The binder, a nanobody, covered a patch of a Limosilactobacillus glycosyltransferase made up of helical surface, exposed strand and neighbouring loops. Its CDR2 loop lay mainly against a helix, while CDR3 ran along the strand.

Target sequence: MKNKSYPPFSVLMSVYKNEKAQYLDASLKSIENQSIIPNEIVLVEDGPLTKDLYRVIDTHKNRFSENFKIVALNKNQGLGNALRIGTKYVSTNWIARMDTDDIAAPNRFELQLREIKKSTIGSYRRPSR

Starting nanobody: QVQLVESGGGLVQAGGSLRLSCAASESISSLALMGWFRQAPGPEREFVATIRSSDGSTYYRNSVKGRFTISRDNAKNTVYLQMNNMKPEDTAVYYCAAGNDGLLDNAGDYAYWGQGTQVTVSS

Here is the predicted structure of the unmutated complex.
């Protein structure tokens, strides 16, 4: 898709200990398989996690390398606060928010970026559903 | 206020092994991050390894994976870095670091630092 030029964007996620590791793995894979790949994934570990969750996170960090940022919090602060902290580590102007148990359709980010290009808003960031 | 004291640095031949220790002045279980960084001549501290306080899970710089092992002894409030099969490019000042919250592999998110211990790998 050489003639499609979209702004860089970041995926922001937060995970806490009650999440299922297989759900997180599937969610991360769906992001990695998008038609337009995010510049970065910022994943907040919202307090201590299970061993299985850490294994999934570290596997994807190794695959996505410097484009996968892990933000560790020493205690659970809740989804809103965890995401707010995570935004401090976002390096792009556009954020797609992704729940850790969501599976994104293959062209989800492409469609969302098309809506942004139609708009004059650089000051409004629309998290994905 | 966490004080960190490193020990175990020195001279080692290529292919050799060295074990660094980092003693903390208080319990390390309240900190999310404990890790090792290193600095060769130049301004930047390079991430080496981190261990999460929650379950002891570890993460390594790719170039040291399989050669270095980070571990901890909670009873002694001590973190270790076992360095095996050492190479000349491992020559650096090694720093122990700790943080409450932040990126696992970014020095800027670690609030507490040791004084550093020199590690030199000779050919």
């Amino acid at each position: 898709m050489k003639n499609k030029s979209y702004p860089p964007f970041s995926v922001l996620m937060s995970v806490y200990k009650n999440e299922k590791a297989q759900y997180l793995d599937a969610s991360l894979k769906s992001i990695e398989n998008q038609s337009i790949i995010p510049n970065e994934i910022v994943l907040v570990e919202d307090g201590p996690l299970t061993k299985d969750l850490y294994r999934v996170i570290d596997t994807h960090k190794n695959r996505f390398s410097e484009n996968f940022k892990i933000v560790a919090l020493n205690k659970n602060q809740g989804l809103g606060n965890a995401l707010r902290i995570g935004t401090k580590y976002v390096s792009t102007n556009w954020i797609a928010r992704m729940d850790t148990d969501d599976i994104a359709a293959p062209n989800r980010f492409e469609l969302q970026l098309r809506e942004i290009k139609k708009s004059t808003i650089g000051s409004y960031r629309r998290p994905s559903r | 206020q966490v004080q960190l004291v490193e020990s175990g640095g020195g001279l080692v031949q290529a292919g050799g092994s060295l074990r660094l220790s980092c003693a903390a002045s208080e319990s390390i279980s309240s900190l999310a991050l404990m890790g090792w960084f290193r600095q060769a001549p130049g301004p930047e501290r390079e991430f080496v390894a981190t261990i999460r306080s929650s379950d002891g899970s570890t993460y390594y710089r790719n170039s040291v994976k399989g050669r270095f092992t980070i571990s901890r002894d909670n009873a002694k409030n001590t973190v270790y870095l076992q360095m095996n099969n050492m190479k000349p490019e491992d020559t650096a000042v090694y720093y122990c670091a700790a943080g409450n919250d932040g990126l696992l592999d970014n020095a800027g998110d670690y609030a507490y630092w040791g004084q550093g211990t020199q590690v030199t790998v000779s050919s």

All structures and binding outcomes here came from computer prediction, not from measurement. Residues are numbered sequentially along each chain, without an antibody numbering scheme. Edits were always to the binder, and each variant was compared with the baseline, the best design up to that point.

## Variant 1: CDR3 positions 101 and 103

Asparagine went in place of Asp101, and tyrosine in place of Leu103. Asp101 had touched target Leu73 and hydrogen-bonded to the Asn74 backbone; Leu103 had rested against target Lys69, Val71 and Tyr89. With these edits, the binder was predicted to grip the target far worse. Asn101 kept both contacts, but Tyr103 lost target Val71, suggesting that the ring fitted poorly.

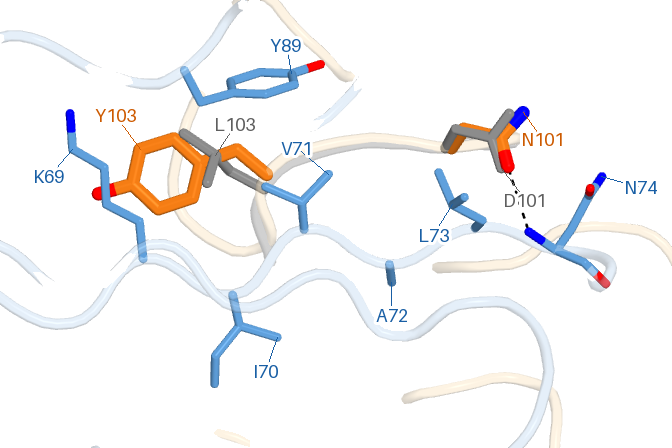
Tyrosine in place of Leu103 and asparagine in place of Asp101 near target Lys69, Val71, Leu73, Asn74 and Tyr89, with old side chains gray, new ones orange and target residues blue. Only one of the repeated predictions is pictured each time, with dashes for its possible hydrogen bonds; the discussion ignores those that don't recur across predictions.

## Variant 2: Two leucines

Isoleucine went in place of CDR1's Leu33, which grazed target Ala72, and phenylalanine in place of Leu103, beside target Lys69, Val71 and Tyr89. I'd call this pair a heavy loser for predicted binding. Both kept their neighbours, but binder Asp101 lost its hydrogen bond and Ser57 left target Tyr54. Either edit may have nudged the loops out of position.

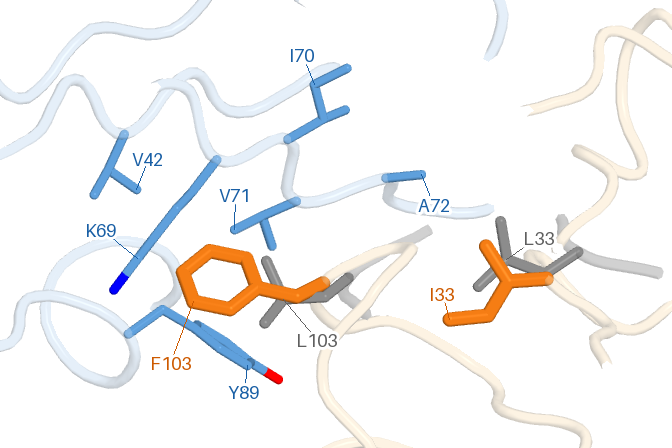
Phenylalanine in place of Leu103 and isoleucine in place of Leu33, with target Lys69, Val71, Ala72 and Tyr89.

## Variant 3: Two charged residues

Leucine in place of Arg52 came with threonine in place of Asp101. Arg52, in CDR2, had formed salt bridges with target Glu45 and Asp58 and leaned on Tyr54; Asp101 had met target Leu73 and Asn74. The short version: likely much worse binding. No reliable bound arrangement emerged. Leucine cannot pair with acidic groups, a plausible cause, though neither edit was tested alone.

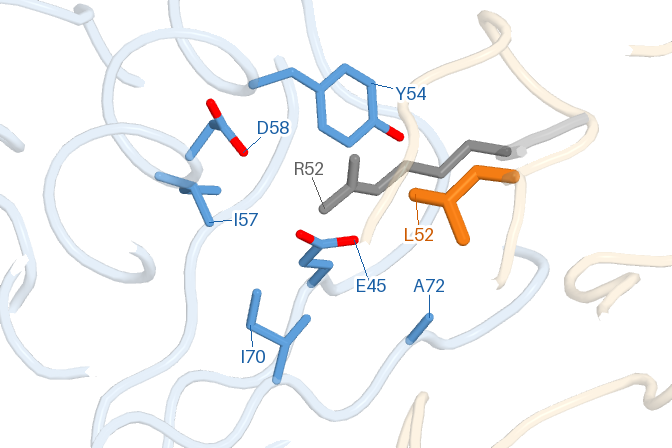
Leucine in place of Arg52, with target Glu45, Tyr54 and Asp58.

## Variant 4: Positions 32 and 105

Isoleucine went in place of Ala32, which touched target Asn74, and proline in place of Asp105, which formed a salt bridge with target Lys61. The modelled grip became far worse. Ile32 additionally reached target Ala72 and Leu73, but Pro105 made no lasting contact. Binder Arg52 also lost its bridge to target Asp58, and Asp101 its hydrogen bond. The lost polar pairings probably outweighed the added packing.

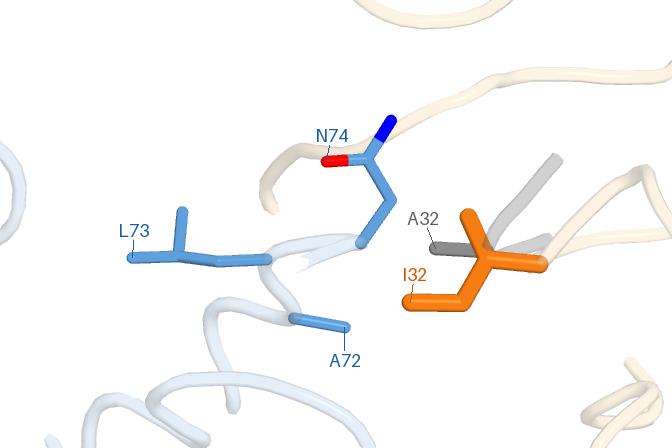
Isoleucine in place of Ala32, with target Ala72, Leu73 and Asn74.

## Variant 5: CDR2 positions 54 and 55

This variant had isoleucine in place of Ser54 and leucine in place of Asp55. Ser54 had touched target Pro48 and hydrogen-bonded to target Tyr54, which Asp55 also contacted. I'd call the pair neutral for predicted binding. Ile54 kept only the proline contact, while Leu55 spread across target Thr50, Lys51 and Tyr54. Extra packing may have offset the missing hydrogen bond.

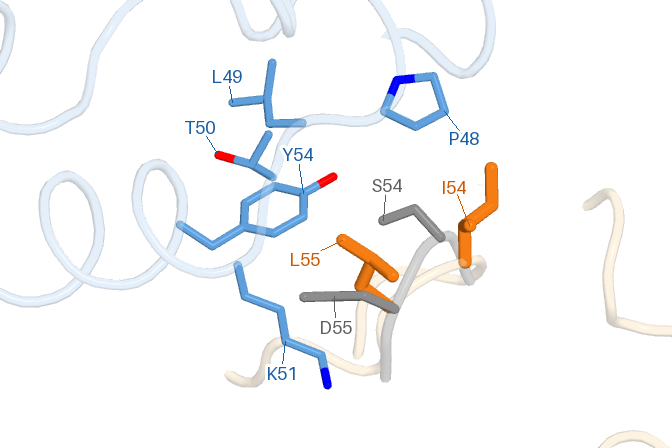
Leucine in place of Asp55 and isoleucine in place of Ser54, with target Pro48, Thr50, Lys51 and Tyr54.

## Variant 6: CDR3 positions 100 and 103

Threonine went in place of Asn100, which brushed target Asn74, and aspartate in place of Leu103, the neighbour of target Lys69, Val71 and Tyr89. In short, binding was likely worse. Thr100 remained peripheral, and Asp103 lost target Val71 without forming a salt bridge to Lys69. A short, charged side chain was probably a poor match for this partly greasy spot.

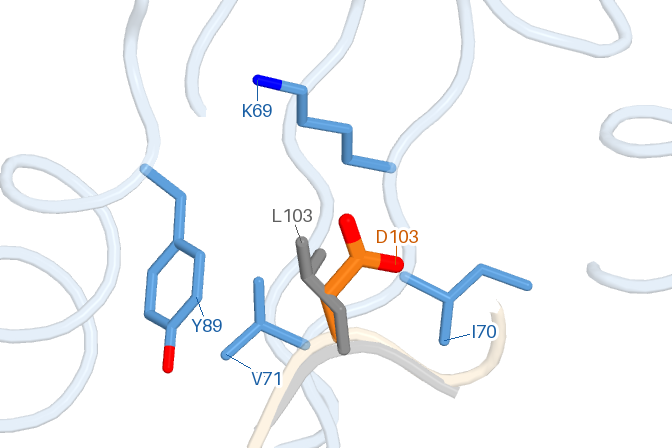
Aspartate in place of Leu103, with target Lys69, Val71 and Tyr89.

## Variant 7: Two aromatic rings

Phenylalanine in place of Asp101, beside target Leu73 and Asn74, accompanied tryptophan in place of Leu103, beside target Lys69, Val71 and Tyr89. With both, the binder was expected to hold the target less well. Phe101 could not keep the hydrogen bond to target Asn74, and Trp103 lost Val71. Binder Asp109 gained a hydrogen bond to target Tyr89, apparently too little compensation.

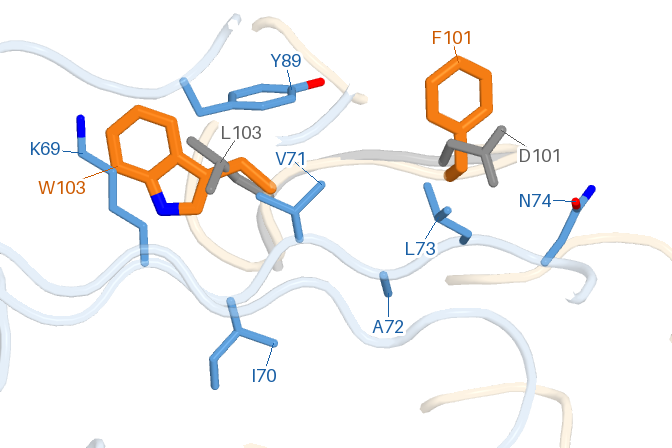
Tryptophan in place of Leu103 and phenylalanine in place of Asp101, with target Lys69, Val71, Leu73, Asn74 and Tyr89.

## Variant 8: A single CDR2 edit

The only edit was tyrosine in place of Asp55, which had touched target Tyr54. I'd call it a winner for predicted binding, and it became the baseline. Tyr55 lay across target Thr50, Lys51 and Tyr54. Its broad ring may have covered this surface well, although leucine had reached the same residues in variant 5 without a net gain.

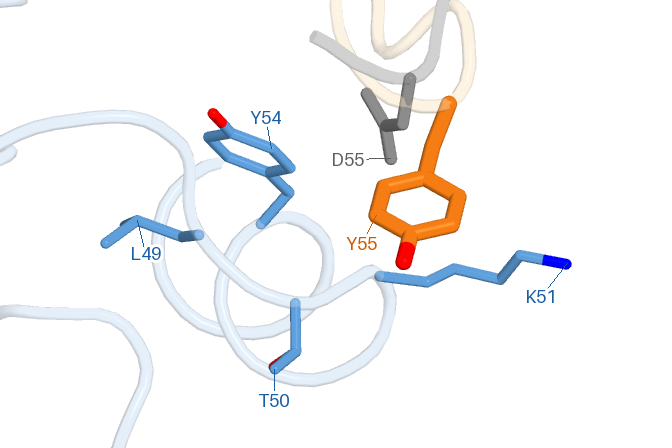
Tyrosine in place of Asp55, with target Thr50, Lys51 and Tyr54.

## Variant 9: CDR3 positions 101 and 104

Threonine went in place of Asp101, the partner of target Leu73 and Asn74, and tyrosine in place of Leu104, which nestled against target Ile70 and shared a backbone hydrogen bond with it. The short version: likely worse binding. Thr101 lost the bond to target Asn74. Tyr104 left Ile70 and hydrogen-bonded to target Lys61, which lost its contacts with binder Tyr59 and Asp105. One new bond seemingly cost several established interactions.

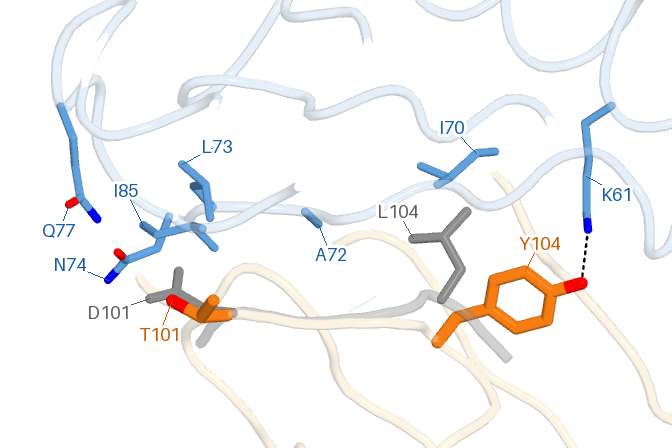
Threonine in place of Asp101 and tyrosine in place of Leu104, with target Lys61, Ile70, Leu73 and Asn74.

## Variant 10: CDR3 positions 99 and 101

Leucine went in place of Gly99, which had no stable target contact, and asparagine in place of Asp101, beside target Leu73 and Asn74. With these edits, the predicted grip improved, and both joined Tyr55 in the baseline. Asn101 preserved the aspartate's contacts, Leu99 skimmed target Ala72, and binder Ala32 now touched it too. Such small changes explained little; replacing a flexible glycine might have steadied the loop.

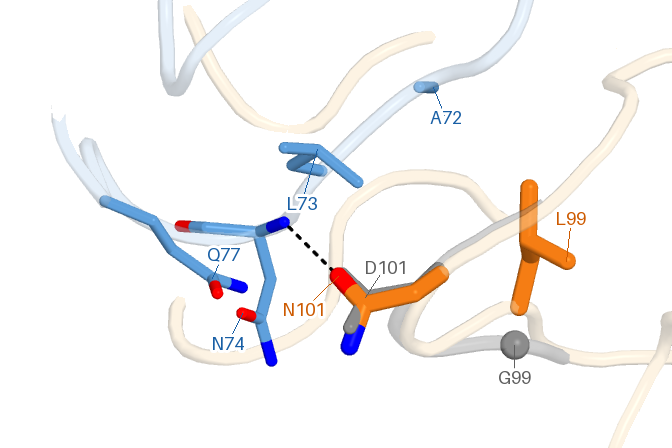
Asparagine in place of Asp101 and leucine in place of Gly99, with target Ala72, Leu73 and Asn74.

## Variant 11: Positions 55 and 104

Aspartate returned in place of Tyr55, then touching target Thr50 and Lys51, and isoleucine went in place of Leu104, paired with target Ile70. I'd call the combination a winner for computed binding, and it became the baseline. Asp55 touched target Tyr54 and made a backbone hydrogen bond with Lys51, while Ile104 kept both interactions with Ile70. Since tyrosine had earlier outperformed aspartate, isoleucine may have driven the gain: its branched side chain favors strand geometry. No variant isolated it, however.

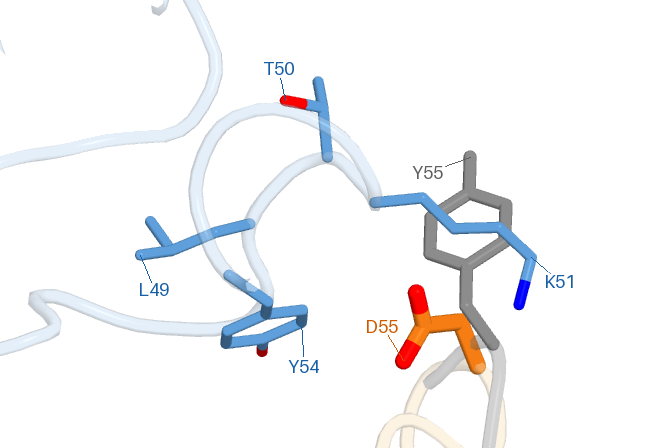
Aspartate in place of Tyr55, with target Thr50, Lys51 and Tyr54.

## Variant 12: A single CDR3 edit

Arginine went in place of Gly102, whose backbone hydrogen-bonded to that of target Ala72. In brief, binding was likely far worse. The binder could no longer be placed dependably on the target. Such close backbone contact probably left no room for a long side chain.

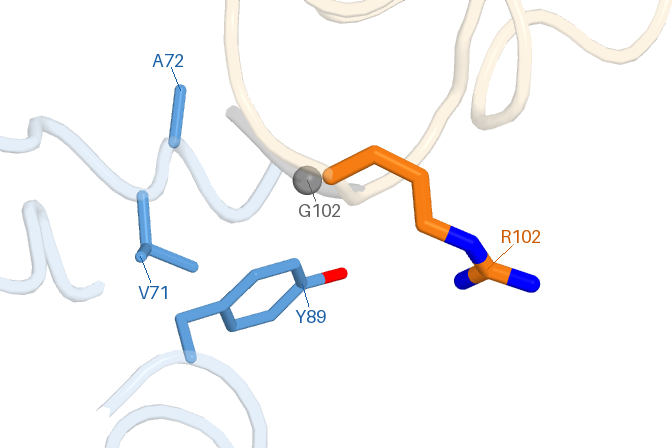
Arginine in place of Gly102, with target Val71, Ala72 and Tyr89.

## Variant 13: Position 101 alone

Aspartate went back in place of Asn101, which touched target Leu73 and hydrogen-bonded to the Asn74 backbone. With this edit, the binder was predicted to grip about the same, so Asn101 stayed. Both contacts survived, suggesting that shape and hydrogen bonding mattered more than charge. That pointed to Leu99 as the source of variant 10's gain, and Tyr103 as the source of variant 1's loss.

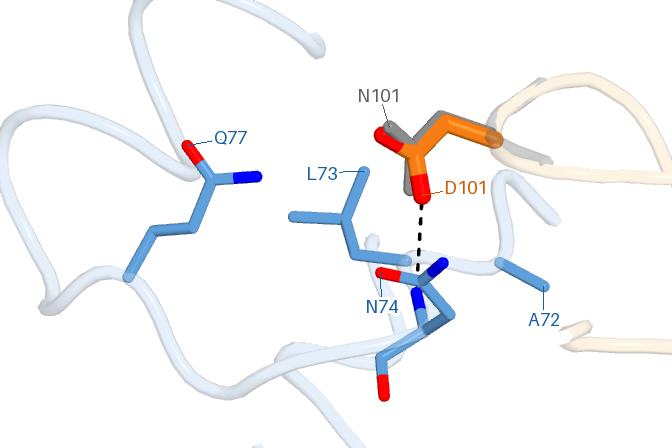
Aspartate in place of Asn101, with target Leu73 and Asn74.

## Variant 14: Position 55 alone

Arginine went in place of Asp55, which contacted target Lys51 and Tyr54. I'd call this neutral for modelled binding, and Asp55 remained. Arg55 kept Tyr54 and hydrogen-bonded to the backbone of target Leu49. Binder Ser57 gained a hydrogen bond to target Asp58, while Ser54 lost its own to target Tyr54. These trades apparently cancelled out.

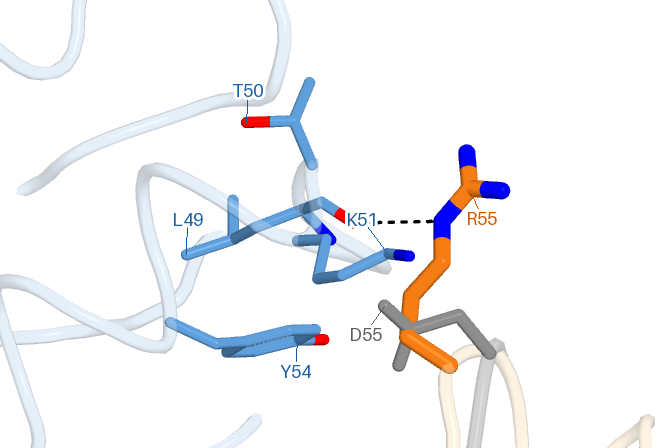
Arginine in place of Asp55, with target Leu49, Lys51 and Tyr54.

## Variant 15: Two small residues

Methionine in place of Ala32, next to target Asn74, came with tyrosine in place of Gly102, the backbone partner of target Ala72. The short version: likely much worse binding. The prediction gave no trustworthy complex. As arginine alone at position 102 had done the same, crowding there was the likelier cause, though Met32 may have contributed.

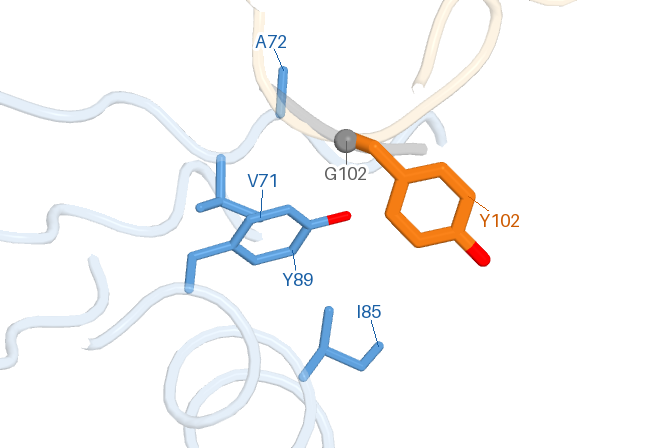
Tyrosine in place of Gly102, with target Val71, Ala72 and Tyr89.

## Variant 16: Two CDR2 serines

Lysine went in place of Ser54, which touched target Pro48 and hydrogen-bonded to Tyr54, and arginine in place of Ser57, also against target Tyr54. With these edits, the predicted grip weakened. Arg57 gained a salt bridge to target Asp58, but Lys54 lost the hydrogen bond. Adding two positive charges near binder Arg52 and target Lys51 may have cost more than the bridge returned.

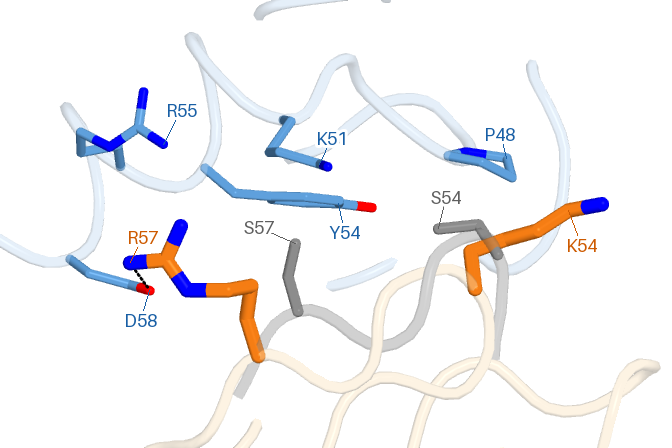
Arginine in place of Ser57 and lysine in place of Ser54, with target Pro48, Lys51, Tyr54 and Asp58.

## The final design and the target's preferences

Variant 11 was best overall, with a confidently modelled interface and far better predicted binding than the start. It carried leucine in place of Gly99, asparagine in place of Asp101 and isoleucine in place of Leu104.

Final nanobody: QVQLVESGGGLVQAGGSLRLSCAASESISSLALMGWFRQAPGPEREFVATIRSSDGSTYYRNSVKGRFTISRDNAKNTVYLQMNNMKPEDTAVYYCAALNNGLIDNAGDYAYWGQGTQVTVSS

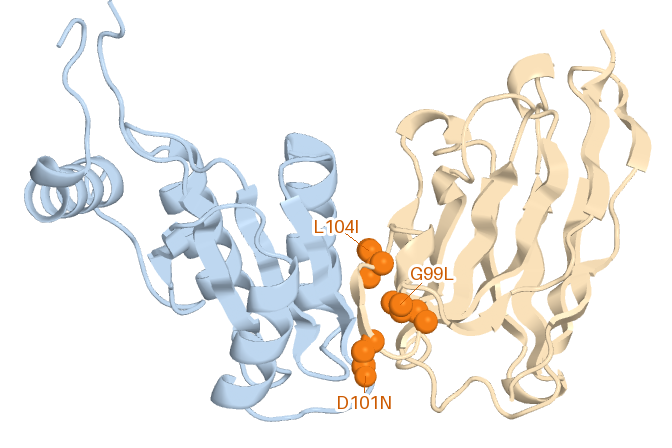
The final complex, with the target pale blue, the binder pale orange and side chains that differ from the start as orange spheres.

The predictions favored a CDR3 lying close along the target strand, with Gly102 and Ile104 bonding backbone to backbone with target Ala72 and Ile70. Around that core they favored leucine at binder position 99, asparagine or aspartate at 101 to reach target Asn74, and leucine at 103 against target Lys69 and Tyr89.

They also favored keeping the charge pairs: binder Arg52 with target Glu45 and Asp58, and binder Asp105 with target Lys61. Binder position 55 accepted varied side chains. The changes to avoid, judging partly from paired edits, were bulk at 102, rings at 101, 103 or 104, aspartate at 103, added positive charges at 54 and 57 together, and the loss of those salt bridges.